Side-chain changes in a minibinder modelled against a bacterial HNH nuclease domain-containing protein

The chosen site on this bacterial HNH nuclease domain-containing protein posed a problem of mixed chemistry. Its helices displayed tyrosines and aliphatic side chains among acidic and basic residues, with further carboxylates in the adjoining loops. A binder had to cover the nonpolar surface while leaving the charged groups either paired or in water. All structures and effects described here came from computation, and none was confirmed by experiment.

Target sequence: MSAKKNQKFLISGGPANNLIATLERYVYDNPSCTNEALHFSDLNLREIALQSSVISETTALHKILNELAYIDFYLYLYDDIDWCENIFDFANYAAEMFPWMNIATPIEFTLKDKEIVHAAREKYAKMFLGGITQIVNSAFAYLWMRKQLLHDFNLKLSREISPLLKNVHPELASDGKIHRPSYIPKWLRDALLHRDRGSCHYCGTLVASPLVQNQDFQIDHMVPLALGGTNDPTNFVISCGTCNNQKSAKLQSISDAFHWPNRF

Starting binder sequence: MKLKNFESIKLFLFELFYELAKDLKEAKNKEEIKKAVEKANEIFEEGAREAEDGKGMTPQDDNIFKYVTKHALRKLGAEEIFKEVFGE

The two are predicted to dock like this:
Amino acid sequence: MSAKKNQKFLISGGPANNLIATLERYVYDNPSCTNEALHFSDLNLREIALQSSVISETTALHKILNELAYIDFYLYLYDDIDWCENIFDFANYAAEMFPWMNIATPIEFTLKDKEIVHAAREKYAKMFLGGITQIVNSAFAYLWMRKQLLHDFNLKLSREISPLLKNVHPELASDGKIHRPSYIPKWLRDALLHRDRGSCHYCGTLVASPLVQNQDFQIDHMVPLALGGTNDPTNFVISCGTCNNQKSAKLQSISDAFHWPNRF
Amino acid sequence: MKLKNFESIKLFLFELFYELAKDLKEAKNKEEIKKAVEKANEIFEEGAREAEDGKGMTPQDDNIFKYVTKHALRKLGAEEIFKEVFGE
């Protein structure tokens, strides 16, 4: 599994691409997961879904991506306990996992002084955790554009909300339903308009003019609150009034509107 | 080892797991394994008591600690110690 083992792994698989593939497995594959990272992420899914009642820049998708990337690092510490004491092995592991960071392996200047070895270990741990953050942000940037996947991810979140009872979870609006947000923050509205190119997600009609960005559109939940949908930023799309009015509380297929000229 | 001395909870957990791994490597029997886990849990719980605001531990952090600790005990053939220490 060494990323250093060949340049092909960096070019074709890259750690962000591997994380994206793992997330796709988390969303689409058999819930009987034998992968430790997938199993761990299921343990936290309900709490993440409940936290997504509040609109946050750190989305539920960021949280799951972070868990998928992060837990394997800690589990690896116990797969080979001996290398935990060898700063060179740890530095080499970090350099292989994060080749874009140009992590220098230590010269053997620190091996005899425990305080120097400890400080070096802390330095590499910070670099490792920073590298995980870069991987997560890169994966998110790609996945934000994959609206069918975002819908299916939010459907997975909704399955954690819909069976909950308000008398156990008083933060709910009613059994299985999260409160409607009081408003959509400007940063989220702008991000949605940019991603959706001012077009209705369902029919493709342009609903926002380049000169007047706020005209004639609504922000809609992909998975409705009535069906356990959350207020996570990944659960929103731009819609025209007609499509928004006709959708009701039903789930609808997501279509990534893409038009490419066909001259044949 | 105190949470307040770390820039983040993630770095605190890294050092805690590193120290636990060292203690588990040196443990010669199940009683020493249990003592190592109890020591790690005491440090974690003190960190949780220190973290009362925006730097506070989340349920996710507690799940990380318990999941990784259980995994380590399973690899040592000592998973029953998890229930003895955590009651789960």

The 88-residue binder initially met the target through helices 1 and 3. Helix 1 lay across target Y74 and Y78 and reached R121, A125 and L129, while helix 3 ran from target F40 to D79. Each trial was compared with the baseline, the best design found up to that point.

Trial 1 made the change Y67Q in binder helix 3, and the prediction was that binding stayed level. The tyrosine had hydrogen-bonded to target E36 and rested against H39, F40, L43 and I71. Glutamine gave up the ring and those hydrogen bonds, touching only target D42 and I71. Elsewhere, binder N63 gained a hydrogen bond to target E67, which may have offset part of the loss. The starting design remained the baseline.

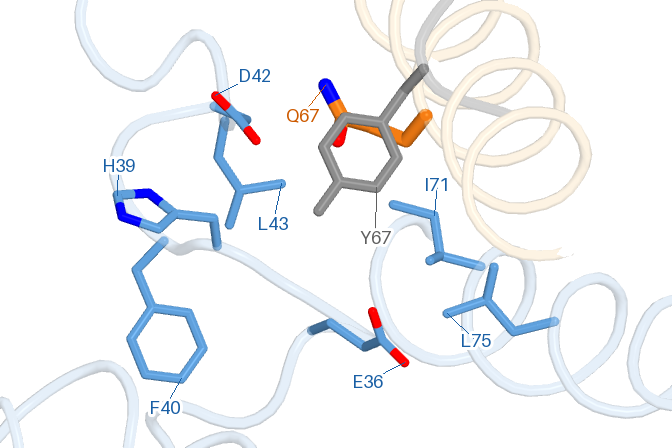
Binder Y67Q near target E36, H39, F40, D42, L43 and I71, with the old side chain in gray, the new one in orange and target residues in blue. Here and below, any dashes link polar atoms that lie close in one sampled model; some don't hold up in repeat predictions, and the text doesn't count them.

Trial 2 tested I64V in helix 3, and the computed outcome relative to the baseline was a draw. Isoleucine had contacted target F40 and Y74, whereas valine, one carbon shorter, contacted I71 and Y74. A smaller branched side chain apparently covered this nonpolar patch about as well. The change was not kept.

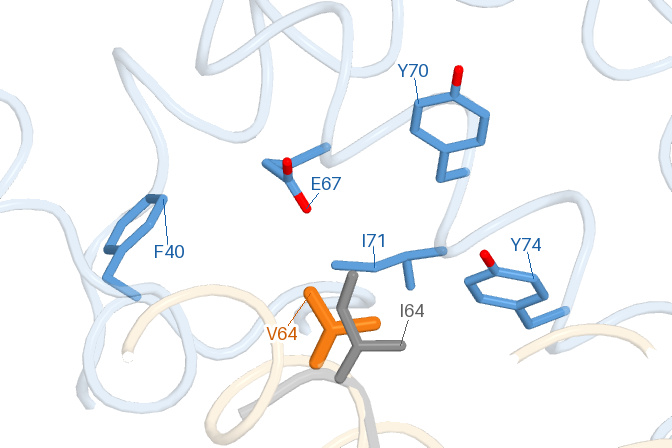
Binder I64V beside target F40, Y70, I71 and Y74.

Trial 3 combined E19P/Q60R, and predicted binding decreased. Binder E19 in helix 1 had only grazed target R121, and proline made no lasting contact. In helix 3, Q60 had hydrogen-bonded to target E67, while arginine formed a salt bridge with it and reached H39, D42 and L43. However, the binder moved on the target, and the salt bridge from binder E7 to target K126 disappeared. Proline lacks the amide hydrogen needed within a helix and may have disturbed helix 1, but neither change was tested alone. Both were discarded.

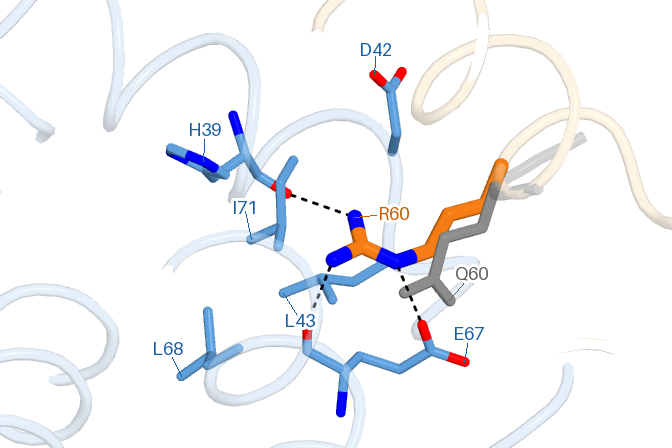
Binder Q60R near target H39, D42, L43 and E67, with the old binder superimposed on the new pose.

In trial 4, introducing Y67W produced no appreciable shift in predicted binding. Tryptophan retained the tyrosine's contacts with target H39, F40, L43 and I71, and lay against E36 without hydrogen-bonding to it. Binder H71 took up a hydrogen bond to that glutamate instead. Together with Y67Q, this suggested that the tyrosine hydroxyl was dispensable in the starting design, which stayed as the baseline.

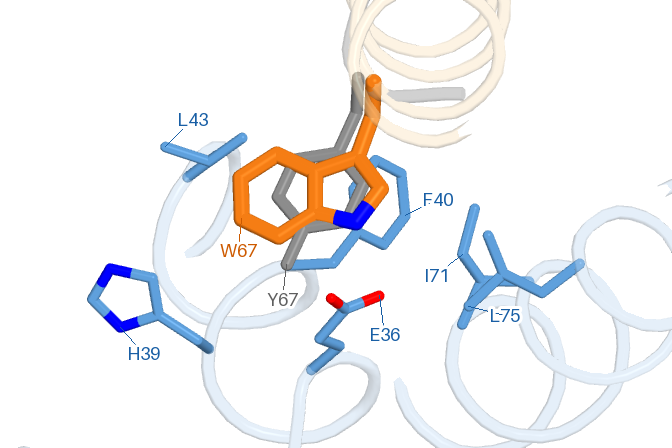
Binder Y67W among target E36, H39, F40, L43 and I71.

After F17L in trial 5, the modelled interface was plausibly as stable as before. This helix 1 position lay against target Y74 and Y78, and leucine preserved those contacts along with the backbone hydrogen bond to Y78. Nonpolar bulk thus seemed sufficient here without an aromatic ring. F17 was retained.

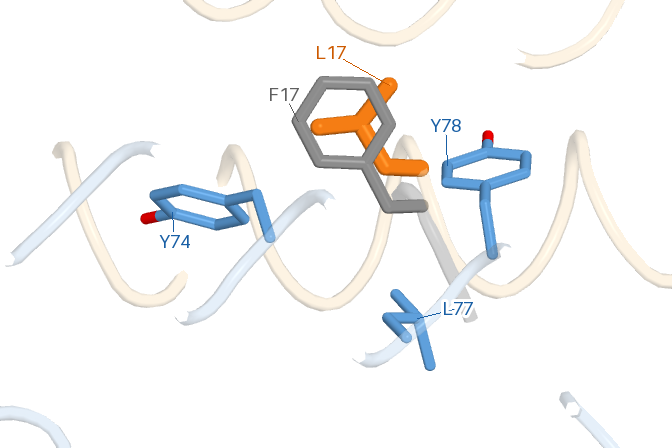
Binder F17L next to target Y74, L77 and Y78.

For K25R in trial 6, the prediction was flat. The helix 1 lysine had touched target I81 and formed a salt bridge with D82. Arginine did the same and also paired with target E85. Exposed ion pairs compete with water and often yield little net energy, which may explain why the added bridge brought no advantage. The baseline was unchanged.

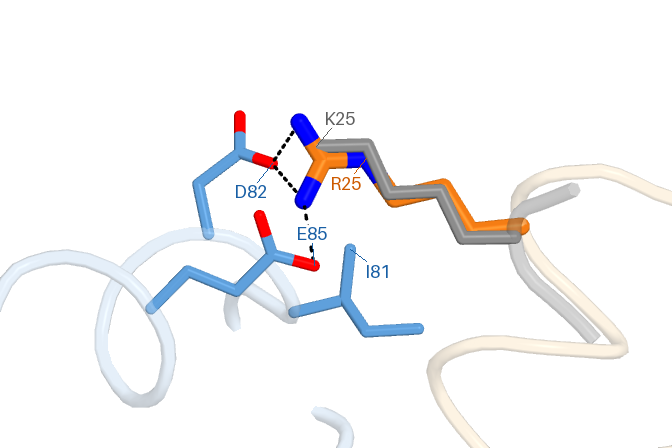
Binder K25R near target I81, D82 and E85.

Trial 7 made the change A48V in helix 2, and the computed outcome was a gain in binding. Neither alanine nor valine had a persistent contact with the target. New contacts arose elsewhere, between binder Y18 and target I81, binder I64 and target I71, and binder Y67 and target L38, while binder E15 lost its hold on target H118. The larger side chain may have adjusted how the binder's own helices sat together, although the contacts did not establish a cause. A48V was carried into the new baseline.

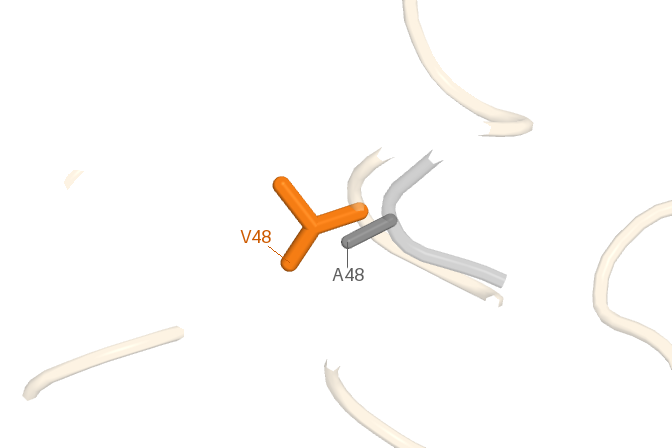
Binder A48V, with no target residue near enough to be drawn.

Trial 8 tested N63H in helix 3, and predicted binding fell. In the new baseline, the asparagine touched target N44 and hydrogen-bonded to E67. Histidine kept a bond to E67, added one to the backbone of target D42 and contacted L43, but it left N44. Binder Y18 also separated from target I81 and E85, and binder I64 from target Y70. Accommodating the ring may have cost more packing elsewhere than it supplied locally. N63 was retained.

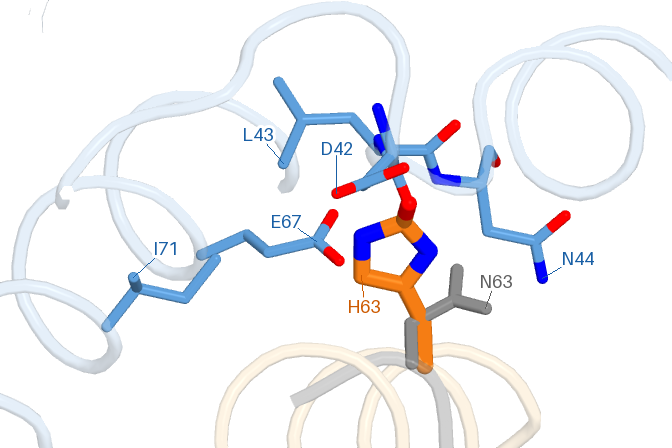
Binder N63H among target D42, L43, N44 and E67.

Introducing I64T in trial 9 left predicted binding about where it was. Isoleucine now contacted target E67, Y70, I71 and Y74, and threonine kept only I71 and Y74. As with valine, binder K10 gained a salt bridge to target E67. Both results suggested that a small β-branched residue sufficed at this position, even one bearing a hydroxyl. The change was not adopted.

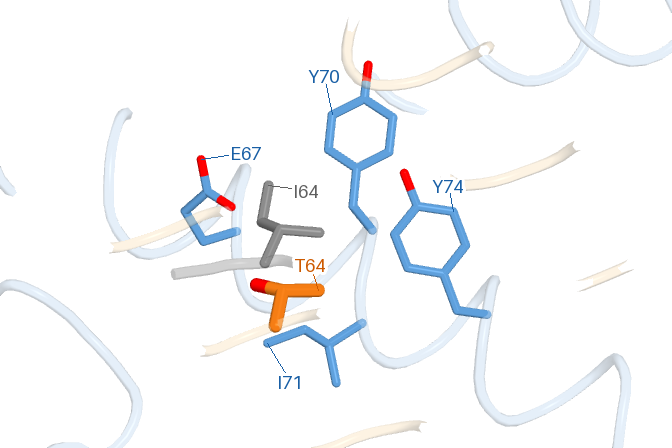
Binder I64T beside target E67, Y70, I71 and Y74.

With K70F in trial 10, the modelled interface was plausibly less stable. This helix 3 lysine had lain against target D42 and formed a salt bridge with it. Phenylalanine could not complement the carboxylate and found no stable contact of its own. The hydrogen bond from binder Y67 to the backbone of target H39 was also lost, as was the contact of binder P59 with target E47. The charge pair probably helped secure helix 3 against this loop, and the lysine stayed.

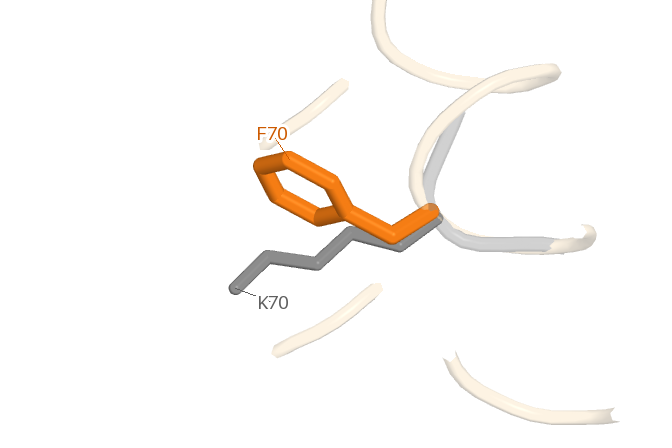
Binder K70F, with the old binder superimposed on the new pose and no target residue near enough to be drawn.

For L11H in trial 11, the prediction was that binding went sharply down. The helix 1 leucine had nestled against target K126 and L129. Histidine still touched both and also reached target E122, while binder Y18 lost contact with target I81 and E85. These contact changes alone hardly explained so large an effect. A likely contribution was that a polar imidazole matched the leucine and the hydrocarbon portion of the lysine poorly. The change was rejected.

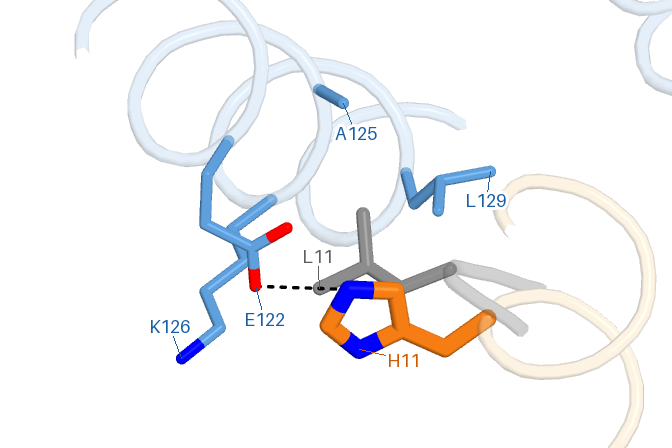
Binder L11H near target E122, A125, K126 and L129.

Trial 12 tested A72F in helix 3, and the computed outcome against the baseline was a gain. Alanine had touched only target Y78, whereas phenylalanine spanned L75 and Y78. The ring probably buried nonpolar surface that a methyl group could not reach. Binder V68 and F17 gave up a contact and a backbone hydrogen bond, respectively, with target Y78, while binder N63 gained a hydrogen bond to the backbone of target N44. A72F joined A48V in the baseline.

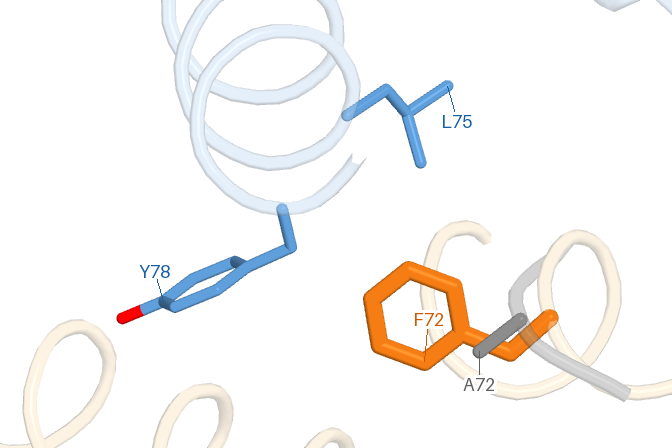
Binder A72F beside target L75 and Y78.

Trial 13 returned to Y67W on this baseline, and predicted binding decreased. The tyrosine now hydrogen-bonded to the backbone of target H39 and contacted D42, L43 and I71. Tryptophan bonded to the backbone of both L38 and H39 and reached L75, but left L43. Binder K70 lost its packing against target D42, and binder N63 its bond to target N44. The same change had been neutral in trial 4, so the cost of the larger ring apparently depended on how its neighbours were arranged. Y67 was kept.

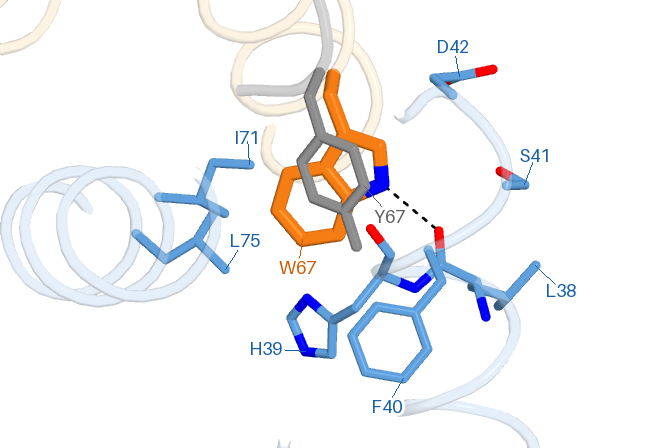
Binder Y67W among target L38, H39, D42, I71 and L75.

In trial 14, introducing K10R/L13Q in helix 1 brought a decline in predicted binding. Arginine preserved the lysine's contacts with target Y70 and L129, but the backbone hydrogen bond to target Y74 was lost. L13 had rested on that same tyrosine, which glutamine only brushed. Weaker engagement of target Y74 was a reasonable explanation, although the effect could not be assigned to either change. Neither was carried forward.

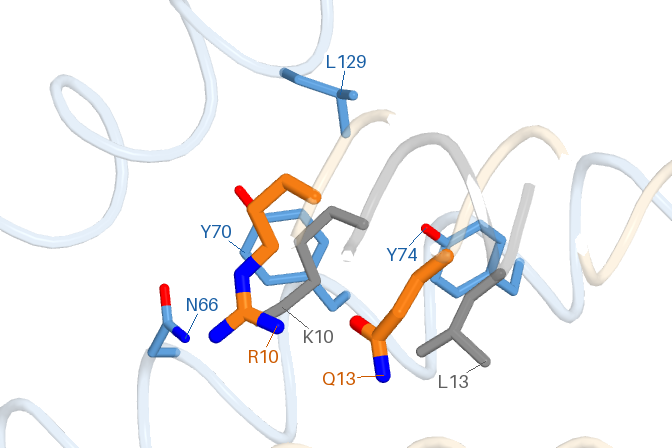
Binder K10R/L13Q near target N66, Y70, Y74 and L129.

After F14A/A21Q in trial 15, the modelled interface was plausibly more stable. In helix 1, F14 had reached target F73, L77, F90, R121 and A125, whereas alanine touched only Y78. A21 had contacted target Y78 and I81, and glutamine kept I81 while hydrogen-bonding to the backbone of Y78 and D79. Binder H71 also gained a hydrogen bond to target D79. The amide may have anchored the helix, and removing the ring may have let it settle differently, but their contributions were not separated. Both changes were kept.

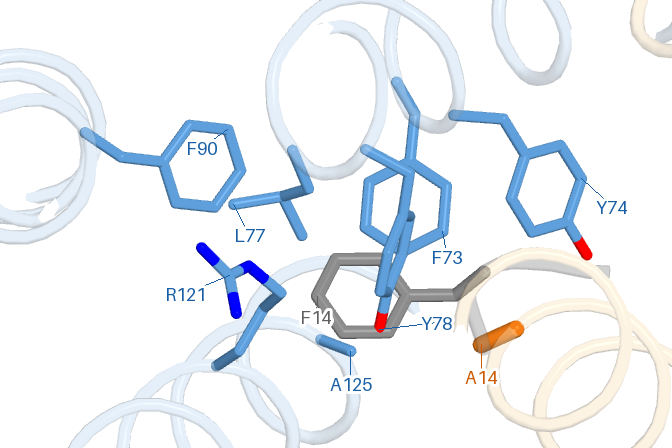
Binder F14A near target F73, Y74, L77, Y78, F90, R121 and A125.

The best design overall carried F14A/A21Q/A48V/A72F. Its predicted binding was far better than that of the starting design, and its interface was modelled with confidence.

Final binder sequence: MKLKNFESIKLFLAELFYELQKDLKEAKNKEEIKKAVEKANEIFEEGVREAEDGKGMTPQDDNIFKYVTKHFLRKLGAEEIFKEVFGE

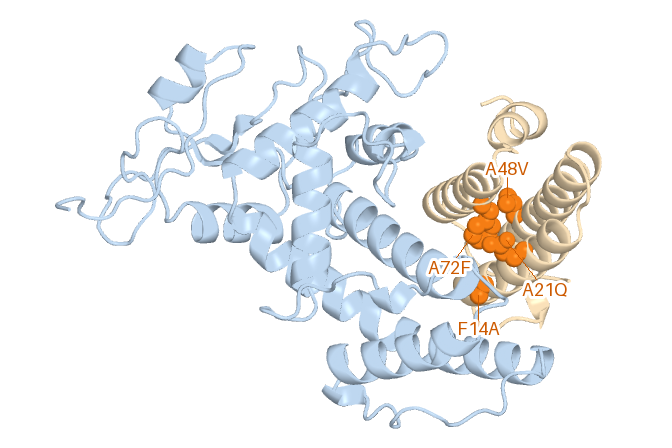
The whole final complex, with the target in pale blue, the binder in pale orange and side chains differing from the start as orange spheres.

Overall, the predictions favored nonpolar coverage of the target's helices, bordered by matched polar groups. Binder L11 suited target K126 and L129, and F72 suited target L75 and Y78. Around target Y74, the design retained K10 and L13, while position 17 accepted phenylalanine or leucine and position 64 accepted isoleucine, valine or threonine. At the edges, the models favored K70 opposite target D42, the compact N63 beside target N44, and either lysine or arginine at position 25 opposite target D82. A14 and Q21 were favored as a pair near target Y78 and D79, as was V48 away from the interface.

The predictions argued against histidine at binder position 11 most strongly, and also against histidine at 63, phenylalanine at 70, tryptophan at 67 once V48 and F72 were present, and the pairs E19P/Q60R and K10R/L13Q. Additional contacts at a changed residue did not reliably improve predicted binding, particularly when packing elsewhere was given up.